Editing a nanobody against a DUF4242 domain-containing protein

The target is a DUF4242 domain-containing protein from Desulfuromonas: MLASGWLSFKQDNVEDDMPTFVVERDLEGAGWLSAEQLEGIAHRACEIVDAMDHQVTWVESYVTENKFYCVYVAPDVAAVQEHAMRGELPISRVAEVFKKFGPEVDNA

The starting nanobody, numbered sequentially along its chain: QVQLQESGGGLVQAGGSLRLSCAASGHSLWYAATGWFRQAPGKEREFVGAIQKFDDSTSYADSVKDRFTISRDNAKNTVYLEMNNLKPEDTAVYYCAATEKVRRELDSEELYDYWGQGTQVTVSS

Predicted starting complex, target first:
Amino acid sequence: MLASGWLSFKQDNVEDDMPTFVVERDLEGAGWLSAEQLEGIAHRACEIVDAMDHQVTWVESYVTENKFYCVYVAPDVAAVQEHAMRGELPISRVAEVFKKFGPEVDNA
Amino acid sequence: QVQLQESGGGLVQAGGSLRLSCAASGHSLWYAATGWFRQAPGKEREFVGAIQKFDDSTSYADSVKDRFTISRDNAKNTVYLEMNNLKPEDTAVYYCAATEKVRRELDSEELYDYWGQGTQVTVSS
């Protein structure tokens, strides 16, 4: 089993290789959005994911005083930009995530 | 190149009704708060009412509360001002305006970045 473990990792890794992106969106006053407004944004974002046949996955978003930080999984940056363009909320920056770390990283 | 165009103004008798439209191009009005303002001859422009972005919550000036209703049709990218029980003092040029900013209060002219050309409403006694 250990001798073939590299081949197992190769088979297991094919579906896990899609990139993750952090997308910034400038929105003056974003921290004042109501729960109802956030629900409206979320509903629209999910409709667009469905319309794109789930080629983009919206993972989560963080709302700060004047900015969103949105996390997507997608095949490339163009797919993220298409989702954003359909949603008509401007992207100010897109960054591909190369590594993720935190207090629990060694437990895996 | 955001453009707002009001329509639906005209002459109406006191007690009548009128619906104004604010059609947008170059930007979706779901992503913008939309306000209605009016200016009567010789007076300063005043707030009438507004609808928030991302939801349908509305607010109104006291003078029009319970008579005017604002709604949005996202498929047509249009905001409406439905005016009922019109009075001669409602006579004015009506403007729609839009902002991408998020604010709890929408009644300040300075908040709005895009303005329409205005449509005349005249209420005869």

All structures and outcomes here are computed predictions, not measurements, and real binding may differ.

1. The binder's Arg103 forms a salt bridge with target Glu28. With glycine in place of Arg103, what outcome for binding would you anticipate? Essentially no change is predicted, so the starting sequence remains the working design. The bridge disappears, along with the contacts that binder Lys101 and Val102 make with Glu28, suggesting that this charge pair is dispensable.

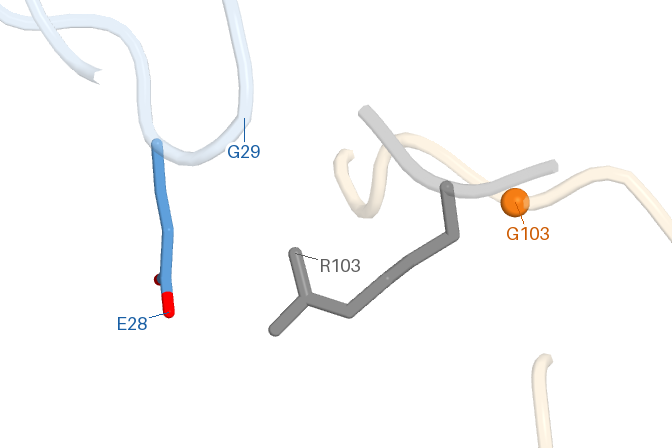
Glycine (orange) in place of Arg103 (gray), with target Glu28 and Gly29 in blue. Dashes in these pictures mark polar contacts in a single prediction; the text counts only contacts that most of the models share.

2. Binder Trp30 rests on target Gly40, Ile41 and Arg44, Lys53 and Asp55 contact target Gln37, and Lys101 meets target Glu28. Is a candidate with aspartate in place of Trp30, threonine in place of Lys53, histidine in place of Asp55 and tyrosine in place of Lys101 an upgrade or a downgrade? A large predicted downgrade. No reliable docking emerges. Losing the tryptophan's broad surface may contribute, but no single edit can be blamed.

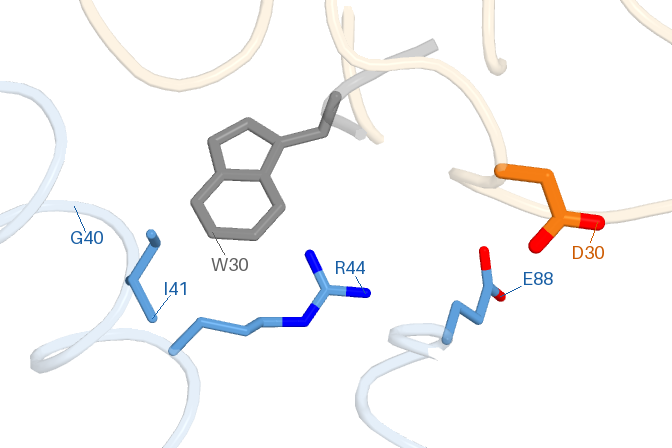
Aspartate in place of Trp30, overlaid on the earlier pose near target Gly40, Ile41 and Arg44.

3. Binder Val102 nestles among target Leu27, Gly29, Trp32 and Leu33, and its backbone hydrogen-bonds to that of Glu28. Is aspartate in place of Val102 a help, a hindrance or neither? A severe hindrance, by prediction. The binder's placement becomes uncertain, probably because burying a charge in this greasy patch is costly.

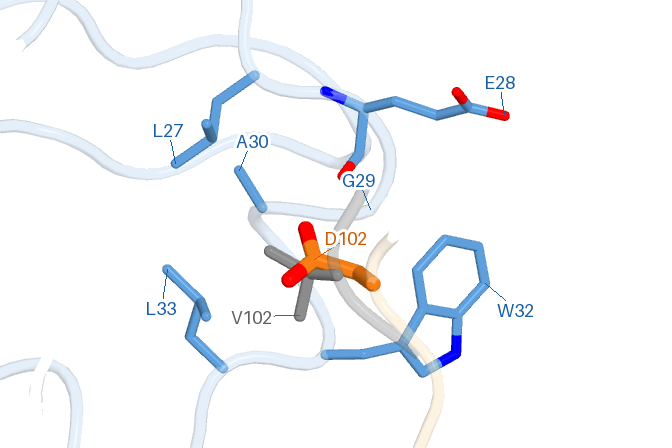
Aspartate in place of Val102, with target Leu27, Trp32 and Leu33.

4. Binder Lys53 hydrogen-bonds to target Gln37 through its backbone. Is a candidate with alanine in place of Lys53 worse at binding than the working design? No, it is predicted to be better, and it becomes the working design. The backbone bond persists, so the contacts do not explain the gain; a short side chain may simply fit more easily.

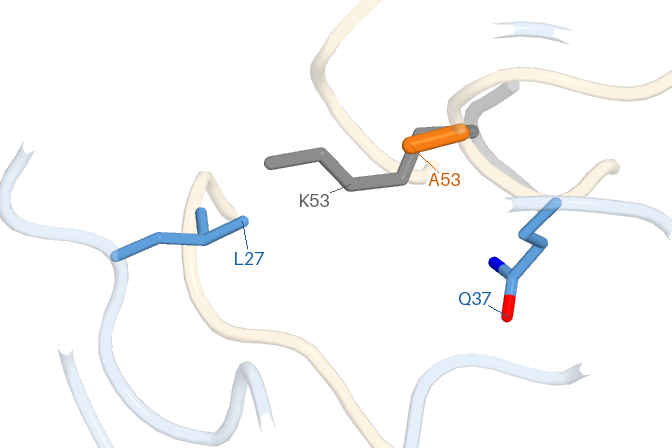
Alanine in place of Lys53, with target Leu27 and Gln37.

5. Binder Ser28 hydrogen-bonds to target Glu88, while Asp55 lies against target Glu36 and Gln37. Do arginine in place of Ser28 and leucine in place of Asp55 disrupt association? Yes, badly, in the model. Leucine keeps the aspartate's neighbors, but arginine finds no lasting partner. The binder shifts, and its Trp30 and Tyr31 lose packing, which may outweigh a new salt bridge from Lys101 to target Glu28.

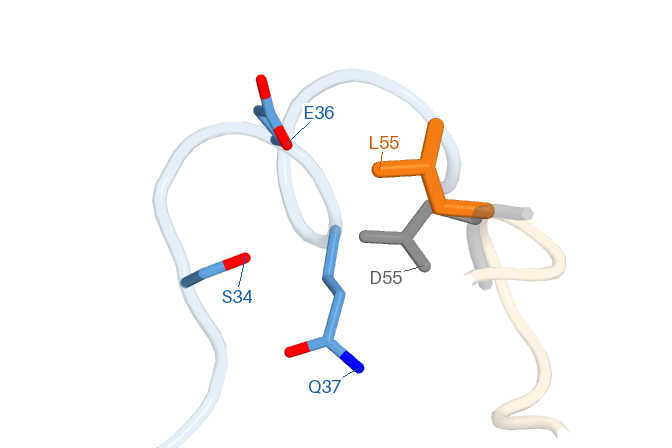
Leucine in place of Asp55, with target Ser34, Glu36 and Gln37.

6. Binder Ala53 bonds to target Gln37 by its backbone, and Asp55 touches target Glu36 and Gln37. Is glycine in place of both Ala53 and Asp55 worth it? Not for binding; no change is expected, and neither edit is kept. The backbone bond survives, but position 55 loses contact and binder Arg103 loses its salt bridge. A new hydrogen bond from binder Tyr31 to target Arg44 may compensate.

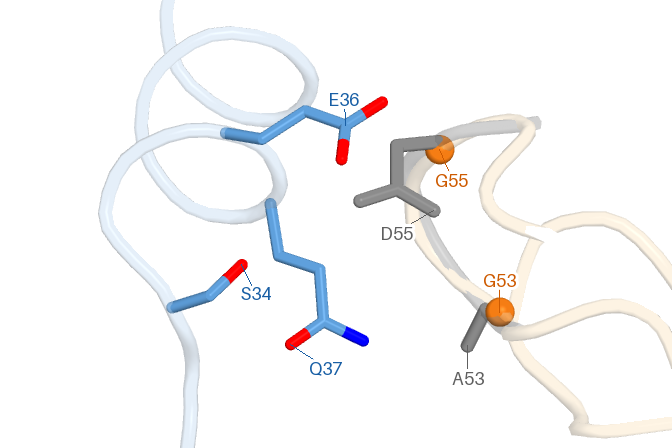
Glycines in place of Ala53 and Asp55, with target Glu36 and Gln37.

7. Binder Phe54 sits against target Leu27, Leu33, Gln37, Ile41 and Leu89. What would you anticipate from serine in place of Phe54? A steep decline in predicted binding. The model cannot place the binder with confidence, probably because a small polar group cannot cover this largely hydrophobic surface.

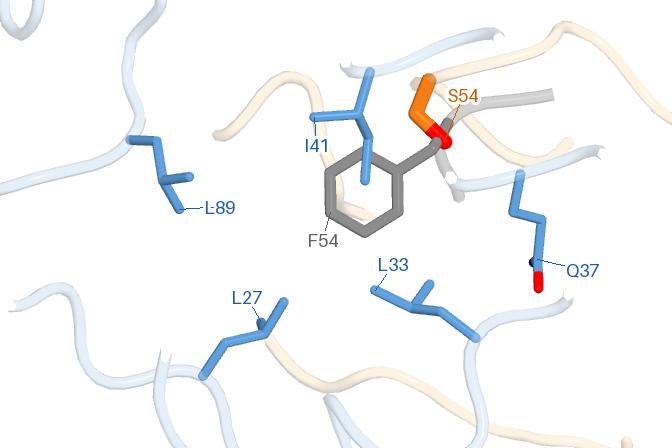
Serine in place of Phe54, with target Leu27, Leu33, Ile41 and Leu89.

8. Binder Glu100 only grazes target Leu27 and Glu28. Is phenylalanine in place of Glu100 an upgrade or a downgrade? Neither; the prediction is a sideways move, and the working design stands. The ring merely brushes Leu27, apparently too lightly to matter, while binder Trp30 leaves target Arg44.

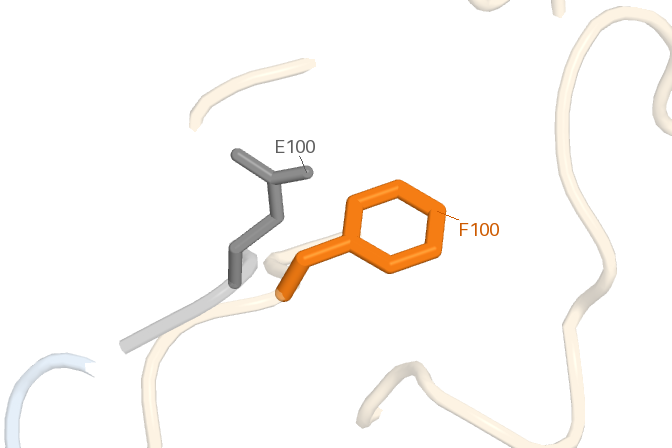
Phenylalanine in place of Glu100, with no target residue near enough to draw.

9. Binder Tyr31 touches target Glu88, Leu89 and Pro90, Thr99 has no stable contact, Glu100 skims the target, and Val102 occupies the patch around target Trp32. What is your verdict on asparagine in place of Tyr31, phenylalanine in place of Glu100, and isoleucine in place of both Thr99 and Val102? A predicted help, and all are carried forward. Asn31 hydrogen-bonds to the Glu88 backbone, and Ile102 keeps valine's contacts. Binder Lys101 gains a salt bridge to target Glu28, though Trp30 leaves target Arg44. New polar bonds or fuller packing could be responsible, but no edit can be singled out.

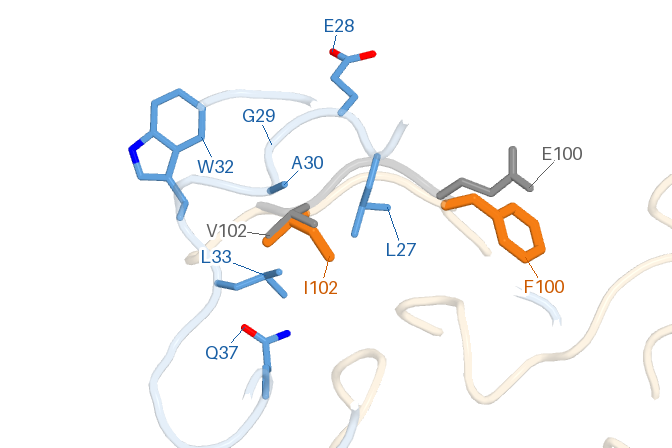
Isoleucine in place of Val102 and phenylalanine in place of Glu100, with target Leu27, Trp32 and Leu33.

10. Binder Ile102 now covers target Leu27, Gly29, Trp32 and Leu33. Is a candidate with aspartate in place of Ile102 worse than the working design? Yes, its computed binding is far worse. Again no convincing complex forms, reinforcing the inference that this patch rejects a carboxylate.

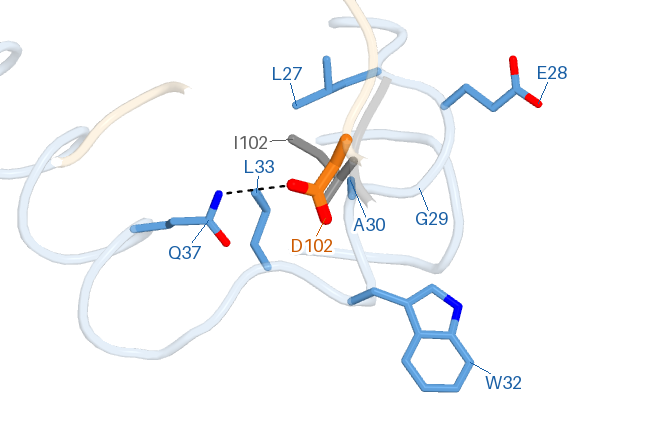
Aspartate in place of Ile102, with target Leu27, Trp32 and Leu33.

11. Binder Asn31 bonds to the backbone of target Glu88, and Phe54 lies among target Leu27, Leu33, Ile41 and Leu89. Do proline in place of Asn31 and leucine in place of Phe54 disrupt association? Yes, severe disruption is predicted, leaving no trustworthy arrangement to inspect. Proline cannot donate a hydrogen bond and leucine offers less surface than the ring, so either could be responsible.

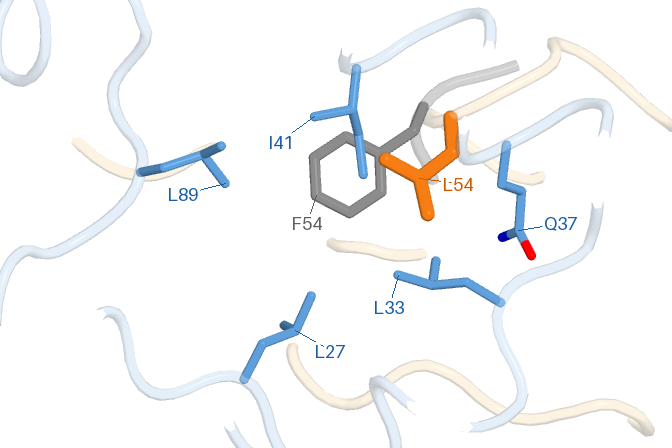
Leucine in place of Phe54, overlaid on the earlier pose near target Leu27, Leu33 and Ile41.

12. Starting from those same contacts, is tyrosine in place of both Asn31 and Phe54 worth it? Probably not; binding is predicted to fall. Tyr31 bonds to the backbone of target Gly87 instead, Tyr54 misses target Leu89, and binder Ser28 loses its hydrogen bond to target Glu88. A hydroxyl may suit the oily surroundings of position 54 poorly, though the edits are not separated.

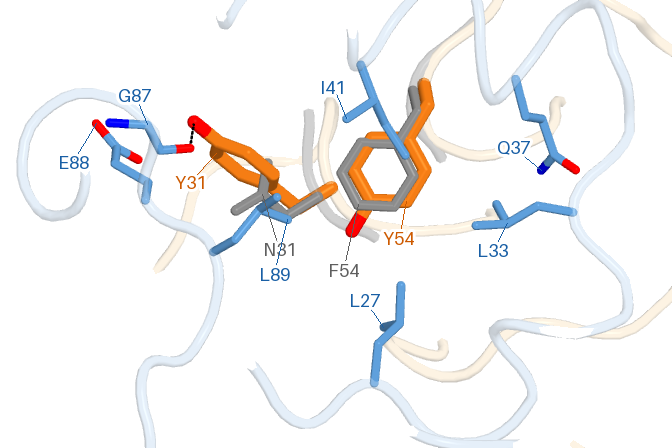
Tyrosines in place of Phe54 and Asn31, with target Ile41, Gly87, Glu88 and Leu89.

13. Binder Ala53 holds target Gln37 through a backbone hydrogen bond. What outcome would you anticipate from leucine in place of Ala53? A decline in modelled binding. The bond remains and leucine adds no contact. Since lysine also trails alanine, bulk seems unhelpful here.

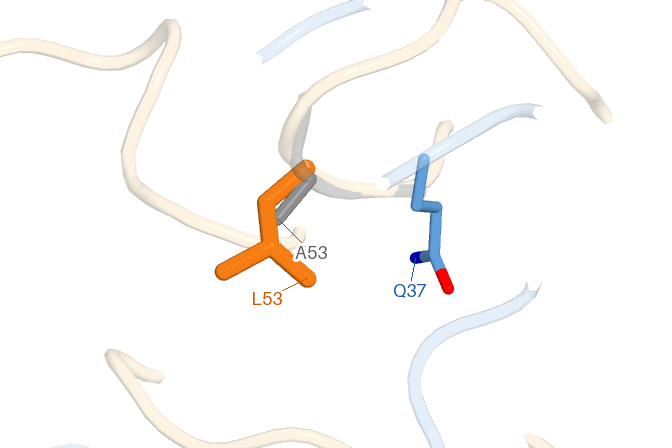
Leucine in place of Ala53, with target Gln37.

14. Binder Asn31 bonds to target Glu88, Ala53 to target Gln37, and Ile102 and Arg103 to target Glu28. Are phenylalanine in place of Asn31, valine in place of Ile102, and proline in place of both Ala53 and Arg103 an upgrade or a downgrade? A predicted downgrade. Pro53 and Val102 preserve their predecessors' contacts, and Phe31 leans on target Glu88 and Leu89. However, the hydrogen bonds from binder positions 28 and 31 vanish, as does the salt bridge from 103; these losses may add up.

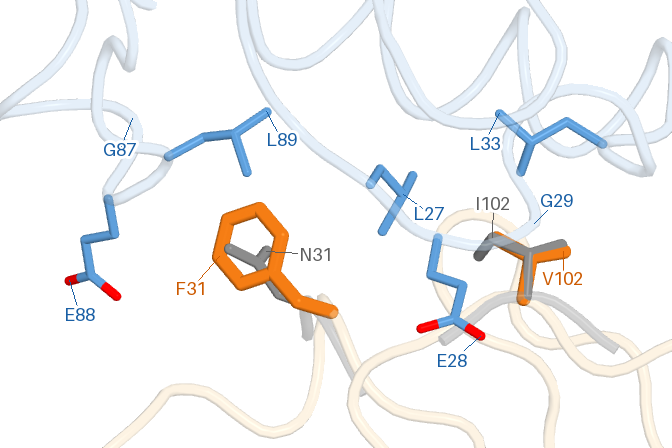
Valine in place of Ile102 and phenylalanine in place of Asn31, with target Leu27, Leu33, Glu88 and Leu89.

15. Binder Ile102 fits against target Leu27, Gly29, Trp32 and Leu33. Is tyrosine in place of Ile102 a help, a hindrance or neither? A major hindrance, the model predicts. Tyrosine leaves Leu27 and hydrogen-bonds to target Gln37, which loses its contacts with binder Gln52, Ala53 and Phe54. The ring is probably too large, displacing the neighboring loop despite extra contacts by binder Trp30 and Asp55.

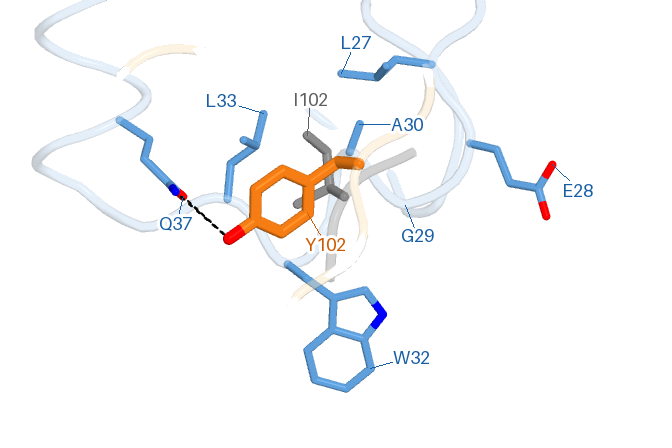
Tyrosine in place of Ile102, with target Leu27, Trp32 and Gln37.

16. Binder Asp55 lies beside target Glu36 and Gln37. Is a candidate with glutamate in place of Asp55 worse than the working design? No, it is predicted to bind better, and the edit is kept. Glu55 touches both residues, despite sitting near the like charge of Glu36. Binder His27 takes over from Ser28 in bonding to target Glu88, and Phe54 loses some packing. These contacts do not clearly explain the gain.

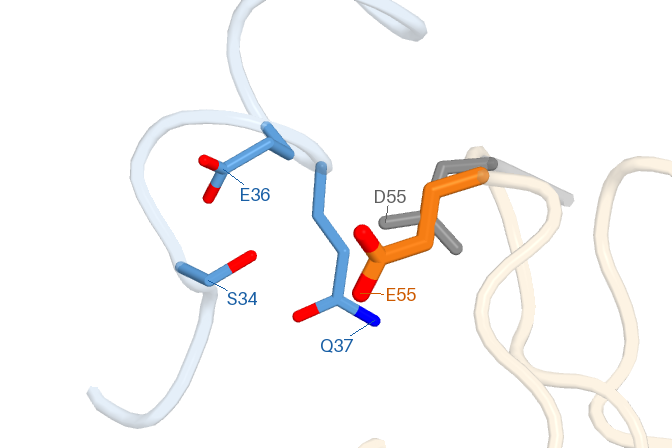
Glutamate in place of Asp55, with target Ser34, Glu36 and Gln37.

17. Binder Trp30 now rests only on target Gly40, and binder Ala32 has no persistent partner. Do phenylalanine in place of Trp30 and tyrosine in place of Ala32 disrupt association? No, predicted association improves, and both join the working design. Phe30 reaches target Gly40 and Arg44, while Tyr32 makes no lasting contact. Binder Phe54 and Phe100 gain packing around target Leu27, although His27 releases target Glu88. The pair may help the loops settle against the target.

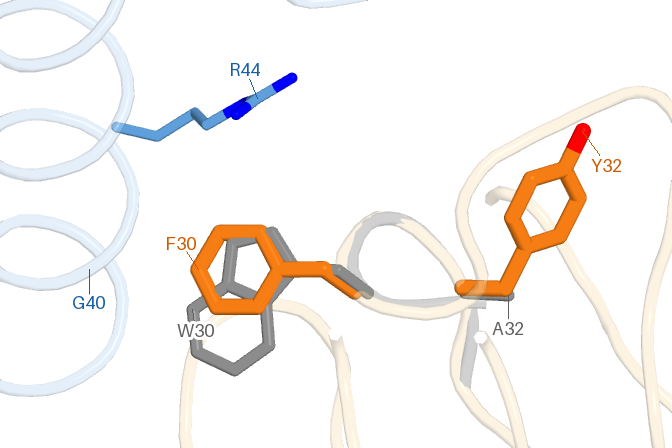
Phenylalanine in place of Trp30 and tyrosine in place of Ala32, with target Gly40 and Arg44.

18. The backbone of binder Ser28 bonds to target Glu88, and Arg104 lies against target Trp32. Are histidine in place of Ser28 and leucine in place of Arg104 worth it? Probably not; weaker binding is expected. His28 keeps the bond and adds packing, but Leu104 loses Trp32 and binder Phe30 leaves target Arg44. Leucine may lack the reach that lets arginine meet the aromatic ring, though either edit could be responsible.

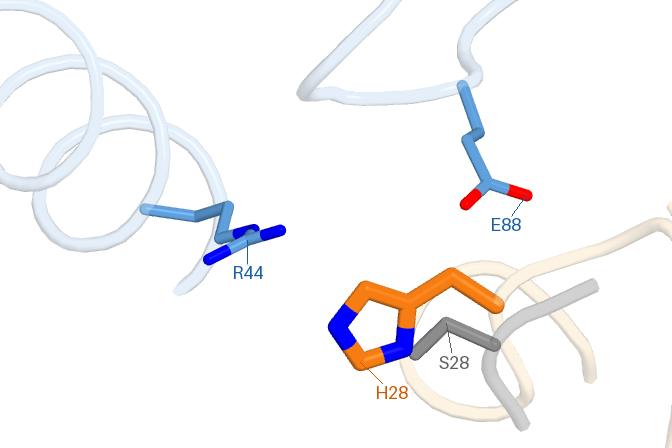
Histidine in place of Ser28, with target Arg44 and Glu88.

The best design is candidate 17, predicted to bind far better than the start, with a confidently modelled interface: QVQLQESGGGLVQAGGSLRLSCAASGHSLFNYATGWFRQAPGKEREFVGAIQAFEDSTSYADSVKDRFTISRDNAKNTVYLEMNNLKPEDTAVYYCAAIFKIRRELDSEELYDYWGQGTQVTVSS

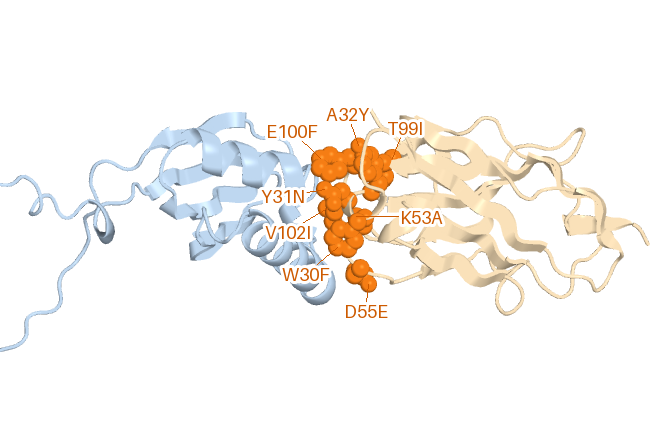
The final complex, with the target pale blue, the binder pale orange and side chains that differ from the start as orange spheres.

The predictions favor a hydrophobic center over target Leu27 and Leu33, with phenylalanine at binder position 54 and isoleucine or valine at 102, whose backbone pairs with target Glu28. Beside it, binder Gln52 and the backbone of 53 hold target Gln37; a small alanine suits 53, and glutamate outperforms aspartate at 55.

At the edges, the favored design sets Phe30 against target Gly40 and Arg44, Ser28 and Asn31 on the target's Glu88 loop, Phe100 on target Leu27, Leu89 and Pro90, and Arg104 on target Trp32, though support for these comes only from combined edits. Binder Lys101 and Arg103 form salt bridges with target Glu28, the latter apparently dispensable.

The predictions argue against aspartate or tyrosine at 102, serine at 54 and bulk at 53, and, less certainly, against leucine or tyrosine at 54.